The binder covers a surface built mostly from beta strands, where leucine and valine side chains lie among polar groups, with loops and a short helical stretch alongside. This surface belongs to the ferredoxin subunit of 3-phenylpropionate/cinnamic acid dioxygenase from Advenella kashmirensis.

Target sequence: MLFACIVLPIHAAPLHIQNDVSACAAIQARAVSTQADLVLADIAIDSHKPVGDCGCLSALIQYHSEVSVGGSPQVLQSGLLAVKHSEEKRLVLATEPGLIADSPVSLRFSCAPPL

The starting minibinder, 66 residues long: EIYTVKVIVDKDDDGNISIKDYAVYDKDGKKLDVSLSKISDKVLKVAKEQWDSSLIIWNINIPLPQ

Modelled complex:
């Protein structure tokens, strides 16, 4: 029997990935979990060329974890990542589970701003 | 309800993680005078879970005091 495709509407908040450097690195969500009050996403990064080839000024990209509250985005967590090779990483989506509750989470990746 | 903590975190050659600098802001971007002891536990937890480089700058949203 296939376990695919049956998503209960309240079962899990979806995690939507917006990847502005997709020409250089593919990014996919693997799992979402809670540990030590942190909400964590396990992501897979498949890097096939340096992000500088996608207009970044360094090997760093920035992520933002966001939820929509009343139609307005709220950033729950953001930070910098180095993308040097293909690997799996764990990212913090929120510093407490109640910040997400049942809301969909948008996980956005972009070139890091200049320091 | 939520404070934004901007932090610079460093990891030394022995793997020890420390907070080099921090600033706390309210929702309007006003800088607040908040002691390190109120935020350090959560900041260090975040850094330990997702350390990726020798210098990391984060915006960490922390709920109002319990």
């Amino acid at each position: 029997m296939l376990f695919a495709c049956i998503v209960l509407p309240i079962h899990a908040a979806p995690l939507h990935i917006q990847n502005d450097v997709s020409a250089c690195a593919a990014i996919q969500a693997r799992a979402v979990s809670t540990q030590a009050d942190l909400v964590l996403a396990d992501i897979a990064i498949d890097s096939h060329k340096p992000v500088g080839d996608c207009g970044c000024l360094s090997a760093l990209i920035q992520y933002h974890s966001e939820v929509s509250v009343g139609g307005s985005p709220q950033v729950l967590q953001s930070g910098l990542l180095a993308v040097k090779h293909s690997e799996e990483k764990r990212l913090v989506l929120a510093t407490e589970p109640g910040l997400i509750a049942d809301s969909p989470v948008s996980l956005r990746f972009s070139c890091a701003p200049p320091l | 309800e939520i404070y934004t903590v901007k932090v610079i975190v460093d990891k030394d050659d022995d793997g020890n993680i420390s907070i080099k600098d921090y600033a706390v802001y309210d929702k309007d971007g006003k800088k607040l005078d908040v002691s390190l002891s109120k935020i350090s536990d959560k900041v260090l937890k975040v850094a330990k879970e997702q350390w990726d480089s020798s210098l990391i700058i984060w915006n960490i949203n922390i709920p109002l005091p319990q």

None of these binders has been made or tested, and both the structures and the effects on binding are predictions. Each round makes replacements in the parent, the best design so far, and is judged against it.

## Round 1: Positions 61 and 63

Asn61Ala/Pro63Arg, in the binder's third strand, is predicted to stabilize the complex. Position 61 trades a hydrogen bond to the backbone of target Val75 for backbone pairing with target Leu76. Arg63 keeps proline's contacts with target Glu96 and Leu99, and its positive charge adds a salt bridge to the glutamate. Either replacement could account for the gain, and both carry forward.

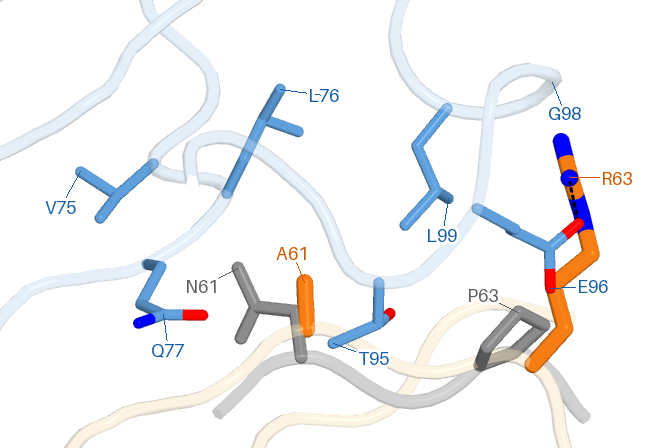
Asn61Ala/Pro63Arg near target Leu76, Glu96 and Leu99, with old side chains gray, new ones orange and target residues blue. Throughout, dashed lines are the polar contacts of just the one model drawn; the text follows the consensus of the predictions, so the two can differ.

## Round 2: Positions 46 and 63

Val46Leu/Arg63Asn is predicted to destabilize the complex severely. In the parent, Val46 on the binder's helix rests against target Val92. Leucine may crowd that spot, and neutral asparagine cannot reproduce arginine's salt bridge, but the variant has no reliable bound structure in which to check either idea.

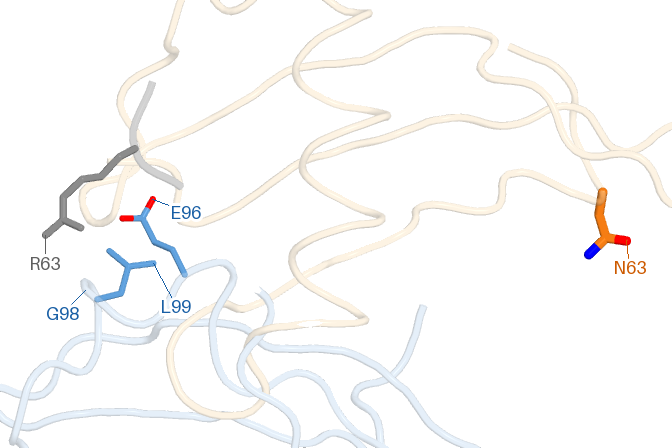
Arg63Asn laid onto the parent's pose, near target Glu96 and Leu99.

## Round 3: Positions 50 and 61

The prediction for Gln50Asn/Ala61Val is a destabilized complex. In the loop after the binder's helix, the shorter asparagine still hydrogen-bonds to target Tyr63 but no longer to Gln77. Val61 makes the same contacts as alanine, while binder Ile2 loses touch with target Leu99. The parent stays.

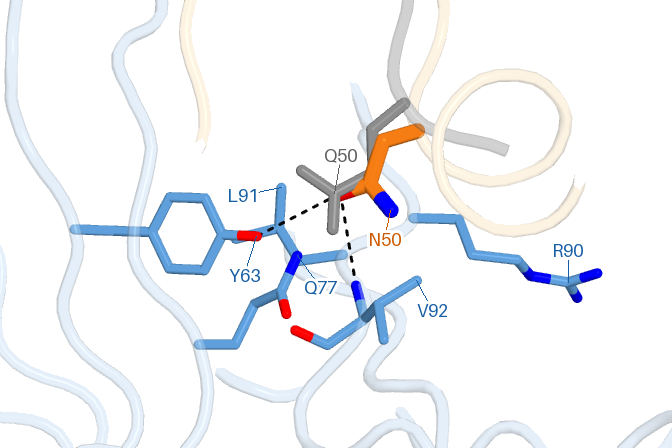
Gln50Asn among target Tyr63, Gln77 and Val92.

## Round 4: Positions 42 and 50

Lys42Gln/Gln50Asn is also predicted to destabilize the complex. From the binder's helix, Lys42 lies against target Thr95 and hydrogen-bonds to its backbone, whereas glutamine finds no lasting partner. Asn50 again misses target Gln77. Two setbacks sharing Gln50Asn suggest that glutamine's length matters, though neither isolates it.

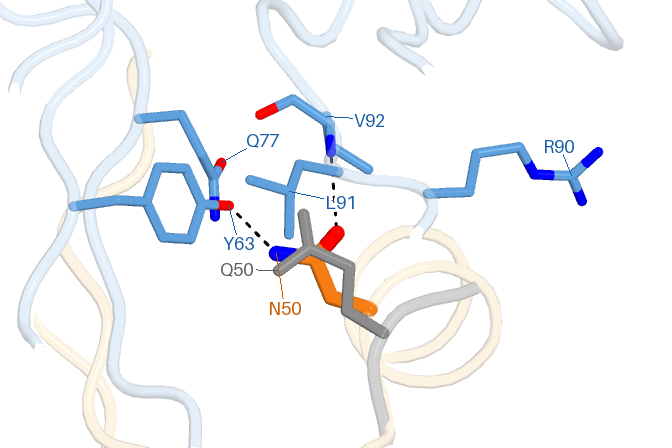
Gln50Asn with target Tyr63, Gln77 and Leu91.

## Round 5: Position 59

Asn59Thr leaves predicted stability about the same. This third-strand position loses its side-chain hydrogen bond to target Ser78 but keeps its backbone pairing there, so the side-chain bond appears dispensable. The parent retains asparagine.

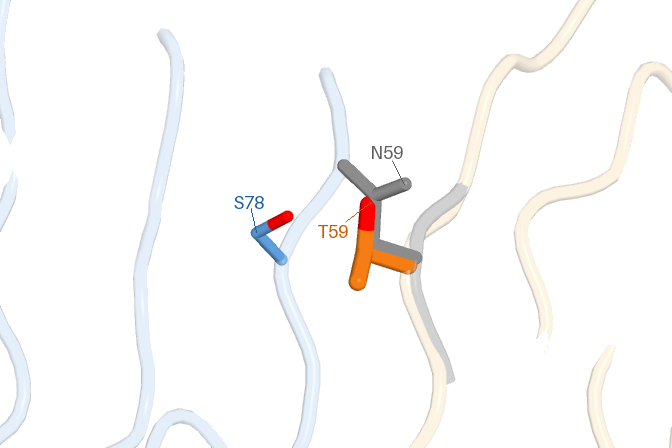
Asn59Thr beside target Ser78.

## Round 6: Positions 59 and 63

Together, Asn59Phe/Arg63Gln are predicted to destabilize the complex. Phenylalanine leans on target Ser78 in place of the side-chain hydrogen bond, and Gln63 only grazes target Glu96. Binder Gln50 and Ile60 also let go of target Gln77. The missing salt bridge is a plausible cause, but the bulky ring may contribute.

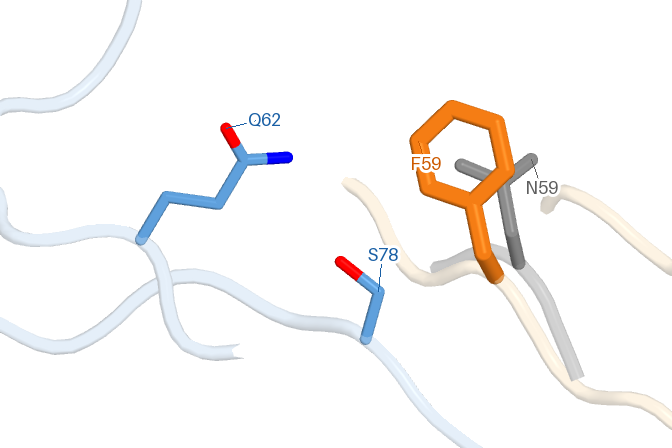
Asn59Phe near target Gln62 and Ser78.

## Round 7: Position 61

With Ala61Gly, predicted stability is essentially unchanged. Removing the methyl group ends the packing against target Leu76, and binder Lys45 and Gln50 lose contacts too. Backbone hydrogen bonds to target Leu76 and Thr95 survive, suggesting that the main chain does most of the work here. Alanine stays.

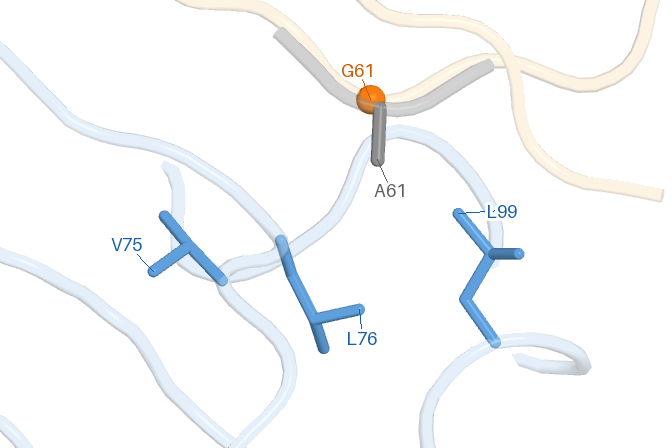
Ala61Gly near target Val75, Leu76 and Leu99.

## Round 8: Position 49

Glu49Tyr, on the binder's helix, is predicted to stabilize the complex. Glutamate touches target Leu38 and Leu40, while tyrosine covers both and extends to Gln35 and Ala36. A broad aromatic ring probably suits this largely nonpolar patch better than a carboxylate does. Although binder Gln50 loses its packing against target Val92, the variant becomes the parent.

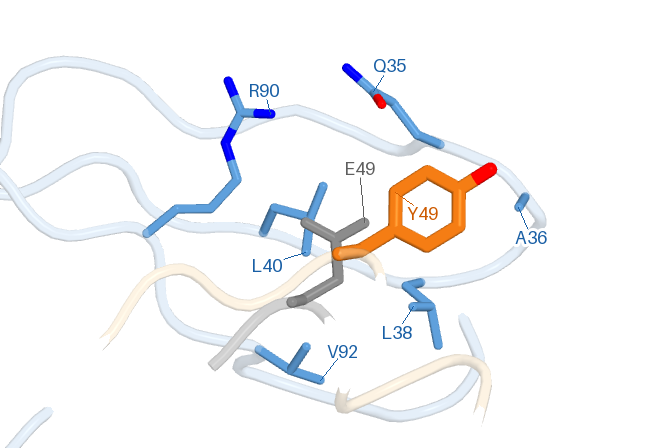
Glu49Tyr with target Gln35, Ala36, Leu38 and Leu40.

## Round 9: Positions 58 and 59

Trp58Gln/Asn59Ile is predicted to destabilize the complex. Both tryptophan and glutamine merely skim the target strand from Gln77 to Gly79. Isoleucine keeps the backbone pairing with target Ser78 but sets a nonpolar side chain against that polar residue, a possible mismatch. Binder Gln50 also loses its bond to target Gln77.

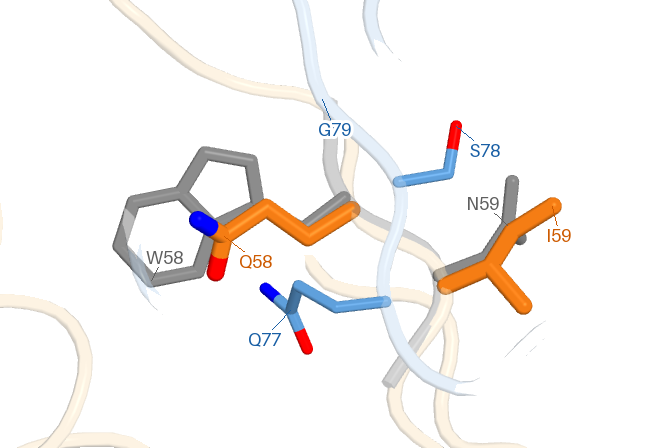
Trp58Gln/Asn59Ile along target Gln77, Ser78 and Gly79.

## Round 10: Positions 2 and 57

A large destabilization is predicted for Ile2Glu/Ile57Leu. Position 2, in the binder's first strand, still meets target Leu99, and position 57 remains at the fringe of target Ser78 to Leu80. Binder Gln50 loses its bond to target Gln77. Placing a charge against leucine may be costly, but the contacts do not explain so large a drop.

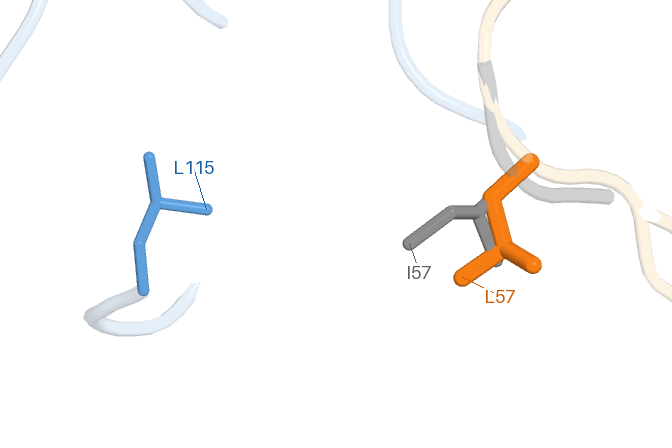
Ile57Leu with target Leu115.

## Round 11: Positions 54 and 61

Ser54Leu/Ala61Trp is expected to destabilize the complex. The loop serine touches target Leu81 and hydrogen-bonds to the backbone of Ala82. Leucine, which has no hydroxyl, holds neither. Tryptophan spreads across target Gln74, Val75 and Leu76, but that wider contact does not rescue the pair.

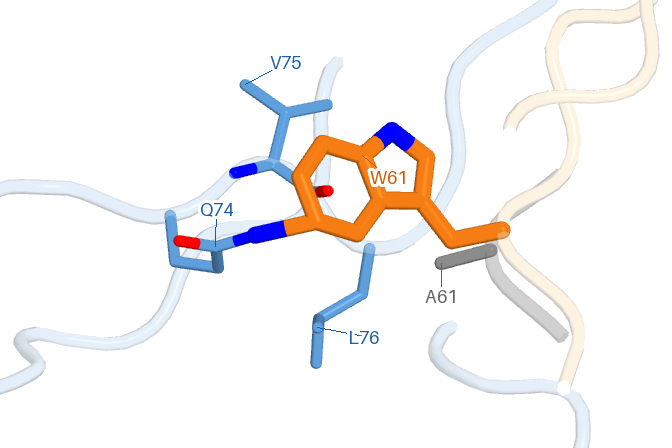
Ala61Trp beside target Gln74, Val75 and Leu76.

## Round 12: Positions 46 and 52

Lengthening two side chains with Val46Leu/Asp52Glu is predicted to destabilize the complex. Leu46 still meets target Val92, while Glu52, in the binder's loop, largely loses aspartate's contact with target Leu81. The shorter residues may simply fit better, though their effects cannot be separated.

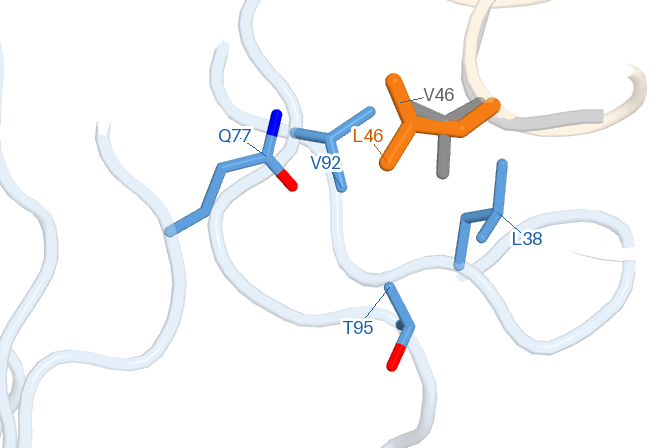
Val46Leu near target Leu38, Val92 and Thr95.

## Round 13: Positions 49 and 62

Tyr49Asn/Ile62Phe gives a complex predicted to be less stable. Asparagine retains only Leu38 from the target patch that tyrosine covers, and phenylalanine loses isoleucine's contact with target Thr95. This fits the value of a broad side chain at binder position 49, although either loss could matter.

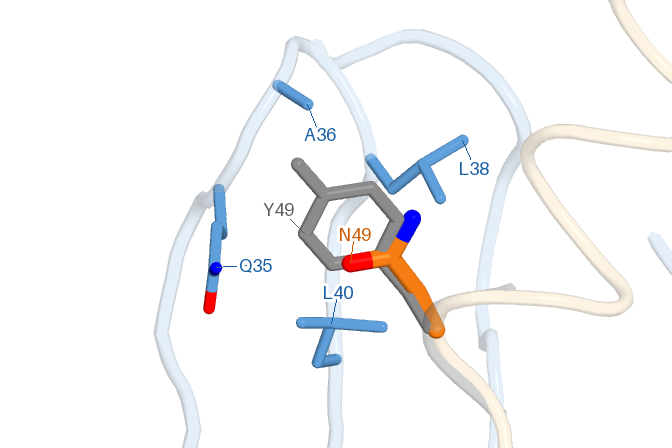
Tyr49Asn with target Gln35, Ala36, Leu38 and Leu40.

## Round 14: Position 53

Ser53Thr makes no appreciable difference to predicted stability. Neither residue at this loop position keeps in contact with the target, so the added methyl probably has little to act on. Serine remains.

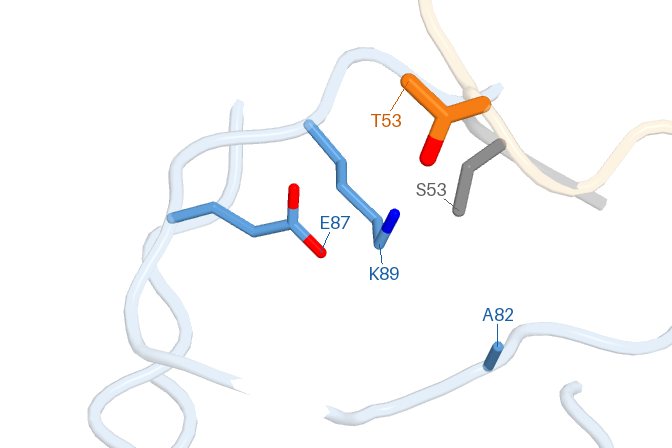
Ser53Thr with target Ala82, Glu87 and Lys89.

## Round 15: Positions 46 and 50

Val46Lys/Gln50Val is predicted to destabilize the complex greatly. No dependable bound arrangement emerges, so any explanation rests on the parent. Lysine would bring a charge up against target Val92, and valine's side chain cannot make glutamine's hydrogen bonds to target Tyr63, Gln77 and the Val92 backbone.

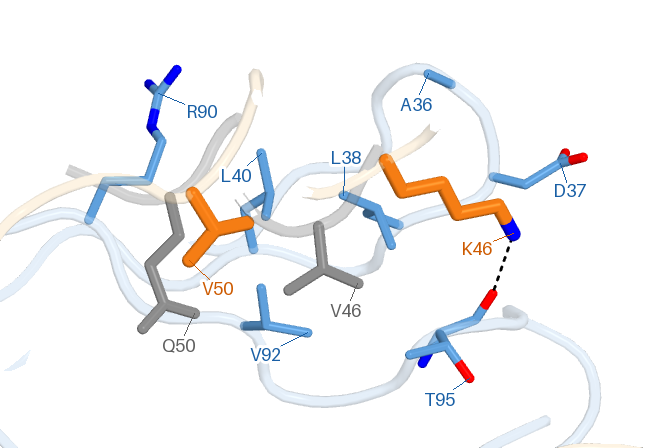
Val46Lys/Gln50Val with target Leu38, Arg90 and Val92.

## Round 16: Positions 55 and 58

Leu55Ile/Trp58Gln is predicted to stabilize the complex. Where leucine has no stable contact, Ile55 nestles against target Tyr63 and Leu81. Gln58 now pairs its backbone with target Ser78 and lies against Gly79 and Leu80. Binder Ser54 and Ile56 gain backbone bonds to target Ala82 and Leu80, respectively, so the strands appear to zip together further.

Trp58Gln brings no such pairing in round 9, which suggests that its neighbors matter. Both replacements enter the parent.

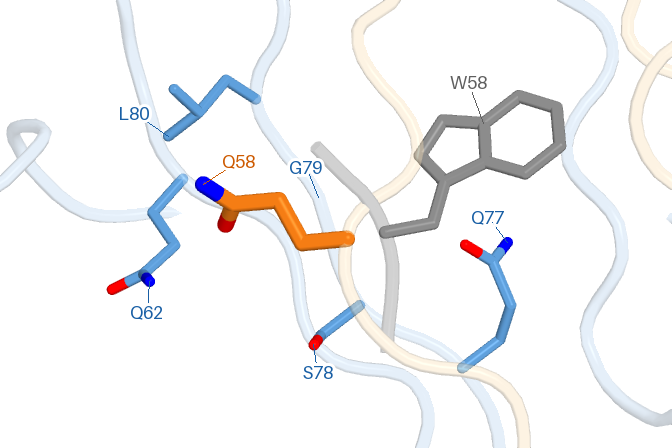
Trp58Gln along target Ser78, Gly79 and Leu80.

## Round 17: Positions 59 and 60

For Asn59Ile/Ile60Met, the prediction is a strongly destabilized complex. Locally, Ile59 gains packing against target Ser78, and Met60 against target Thr95. Elsewhere, binder Tyr49 loses target Leu40, and binder Gln50 loses its bonds to target Gln77 and the Val92 backbone. The altered strand may be accommodated at the expense of the helix and loop.

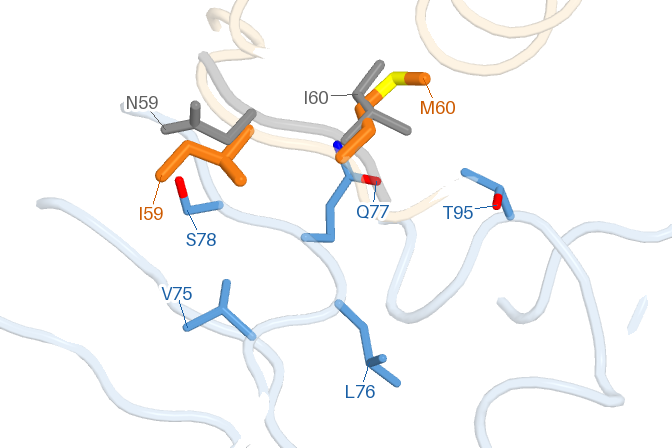
Asn59Ile/Ile60Met near target Gln77, Ser78 and Thr95.

## Round 18: Positions 55 and 56

Ile55Leu/Ile56Ser is predicted to destabilize the complex. Leu55 still touches target Leu81 but exchanges Tyr63 for Leu91. Ser56 preserves the backbone bond to target Leu80 while giving up the packing against it. This stretch seems to need well-fitted nonpolar side chains as well as backbone pairing, and the parent stays.

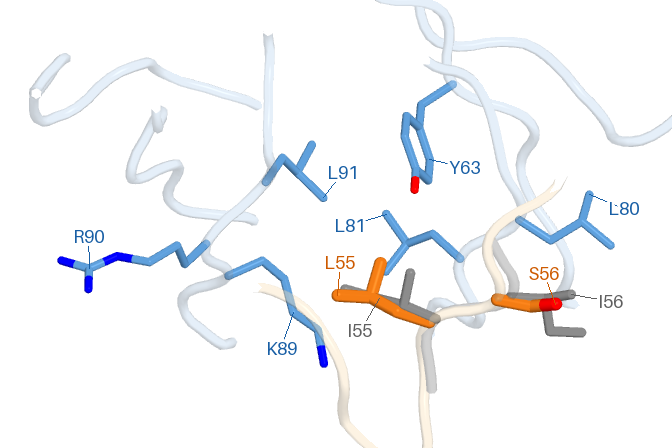
Ile55Leu/Ile56Ser near target Tyr63, Leu80, Leu81 and Leu91.

## What the predictions favor

The best design comes from round 16 and carries Glu49Tyr/Leu55Ile/Trp58Gln/Asn61Ala/Pro63Arg. Its interface is modelled with confidence, and its complex is predicted to be far more stable than the starting one.

Final sequence: EIYTVKVIVDKDDDGNISIKDYAVYDKDGKKLDVSLSKISDKVLKVAKYQWDSSIIIQNIAIRLPQ

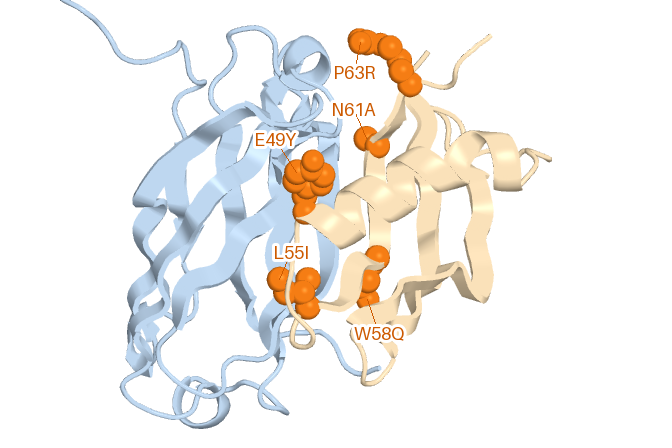
The final complex, with the target pale blue, the binder pale orange and side chains that differ from the start as orange spheres.

The predictions favor a binder strand that pairs its backbone along target Leu76 to Ala82. On the binder, they favor isoleucines at 55 and 56 against the target's nonpolar side chains, a modest polar residue at 59, a small one at 61, and Ile62 and Arg63 facing target Thr95 and Glu96.

The binder's helix and loop supply a second grip. An aromatic residue at 49 over target Leu38 and Leu40 has the cleanest support, since Glu49Tyr improves the prediction by itself. Paired replacements suggest keeping binder Val46 compact and nonpolar, and preserving the hydrogen bonds of Lys42, Gln50 and Ser54.

The same pairs argue, less directly, against charges at binder positions 2 and 46, a shorter side chain at 50, and bulky nonpolar residues at 59 and 61, even where they add local contact.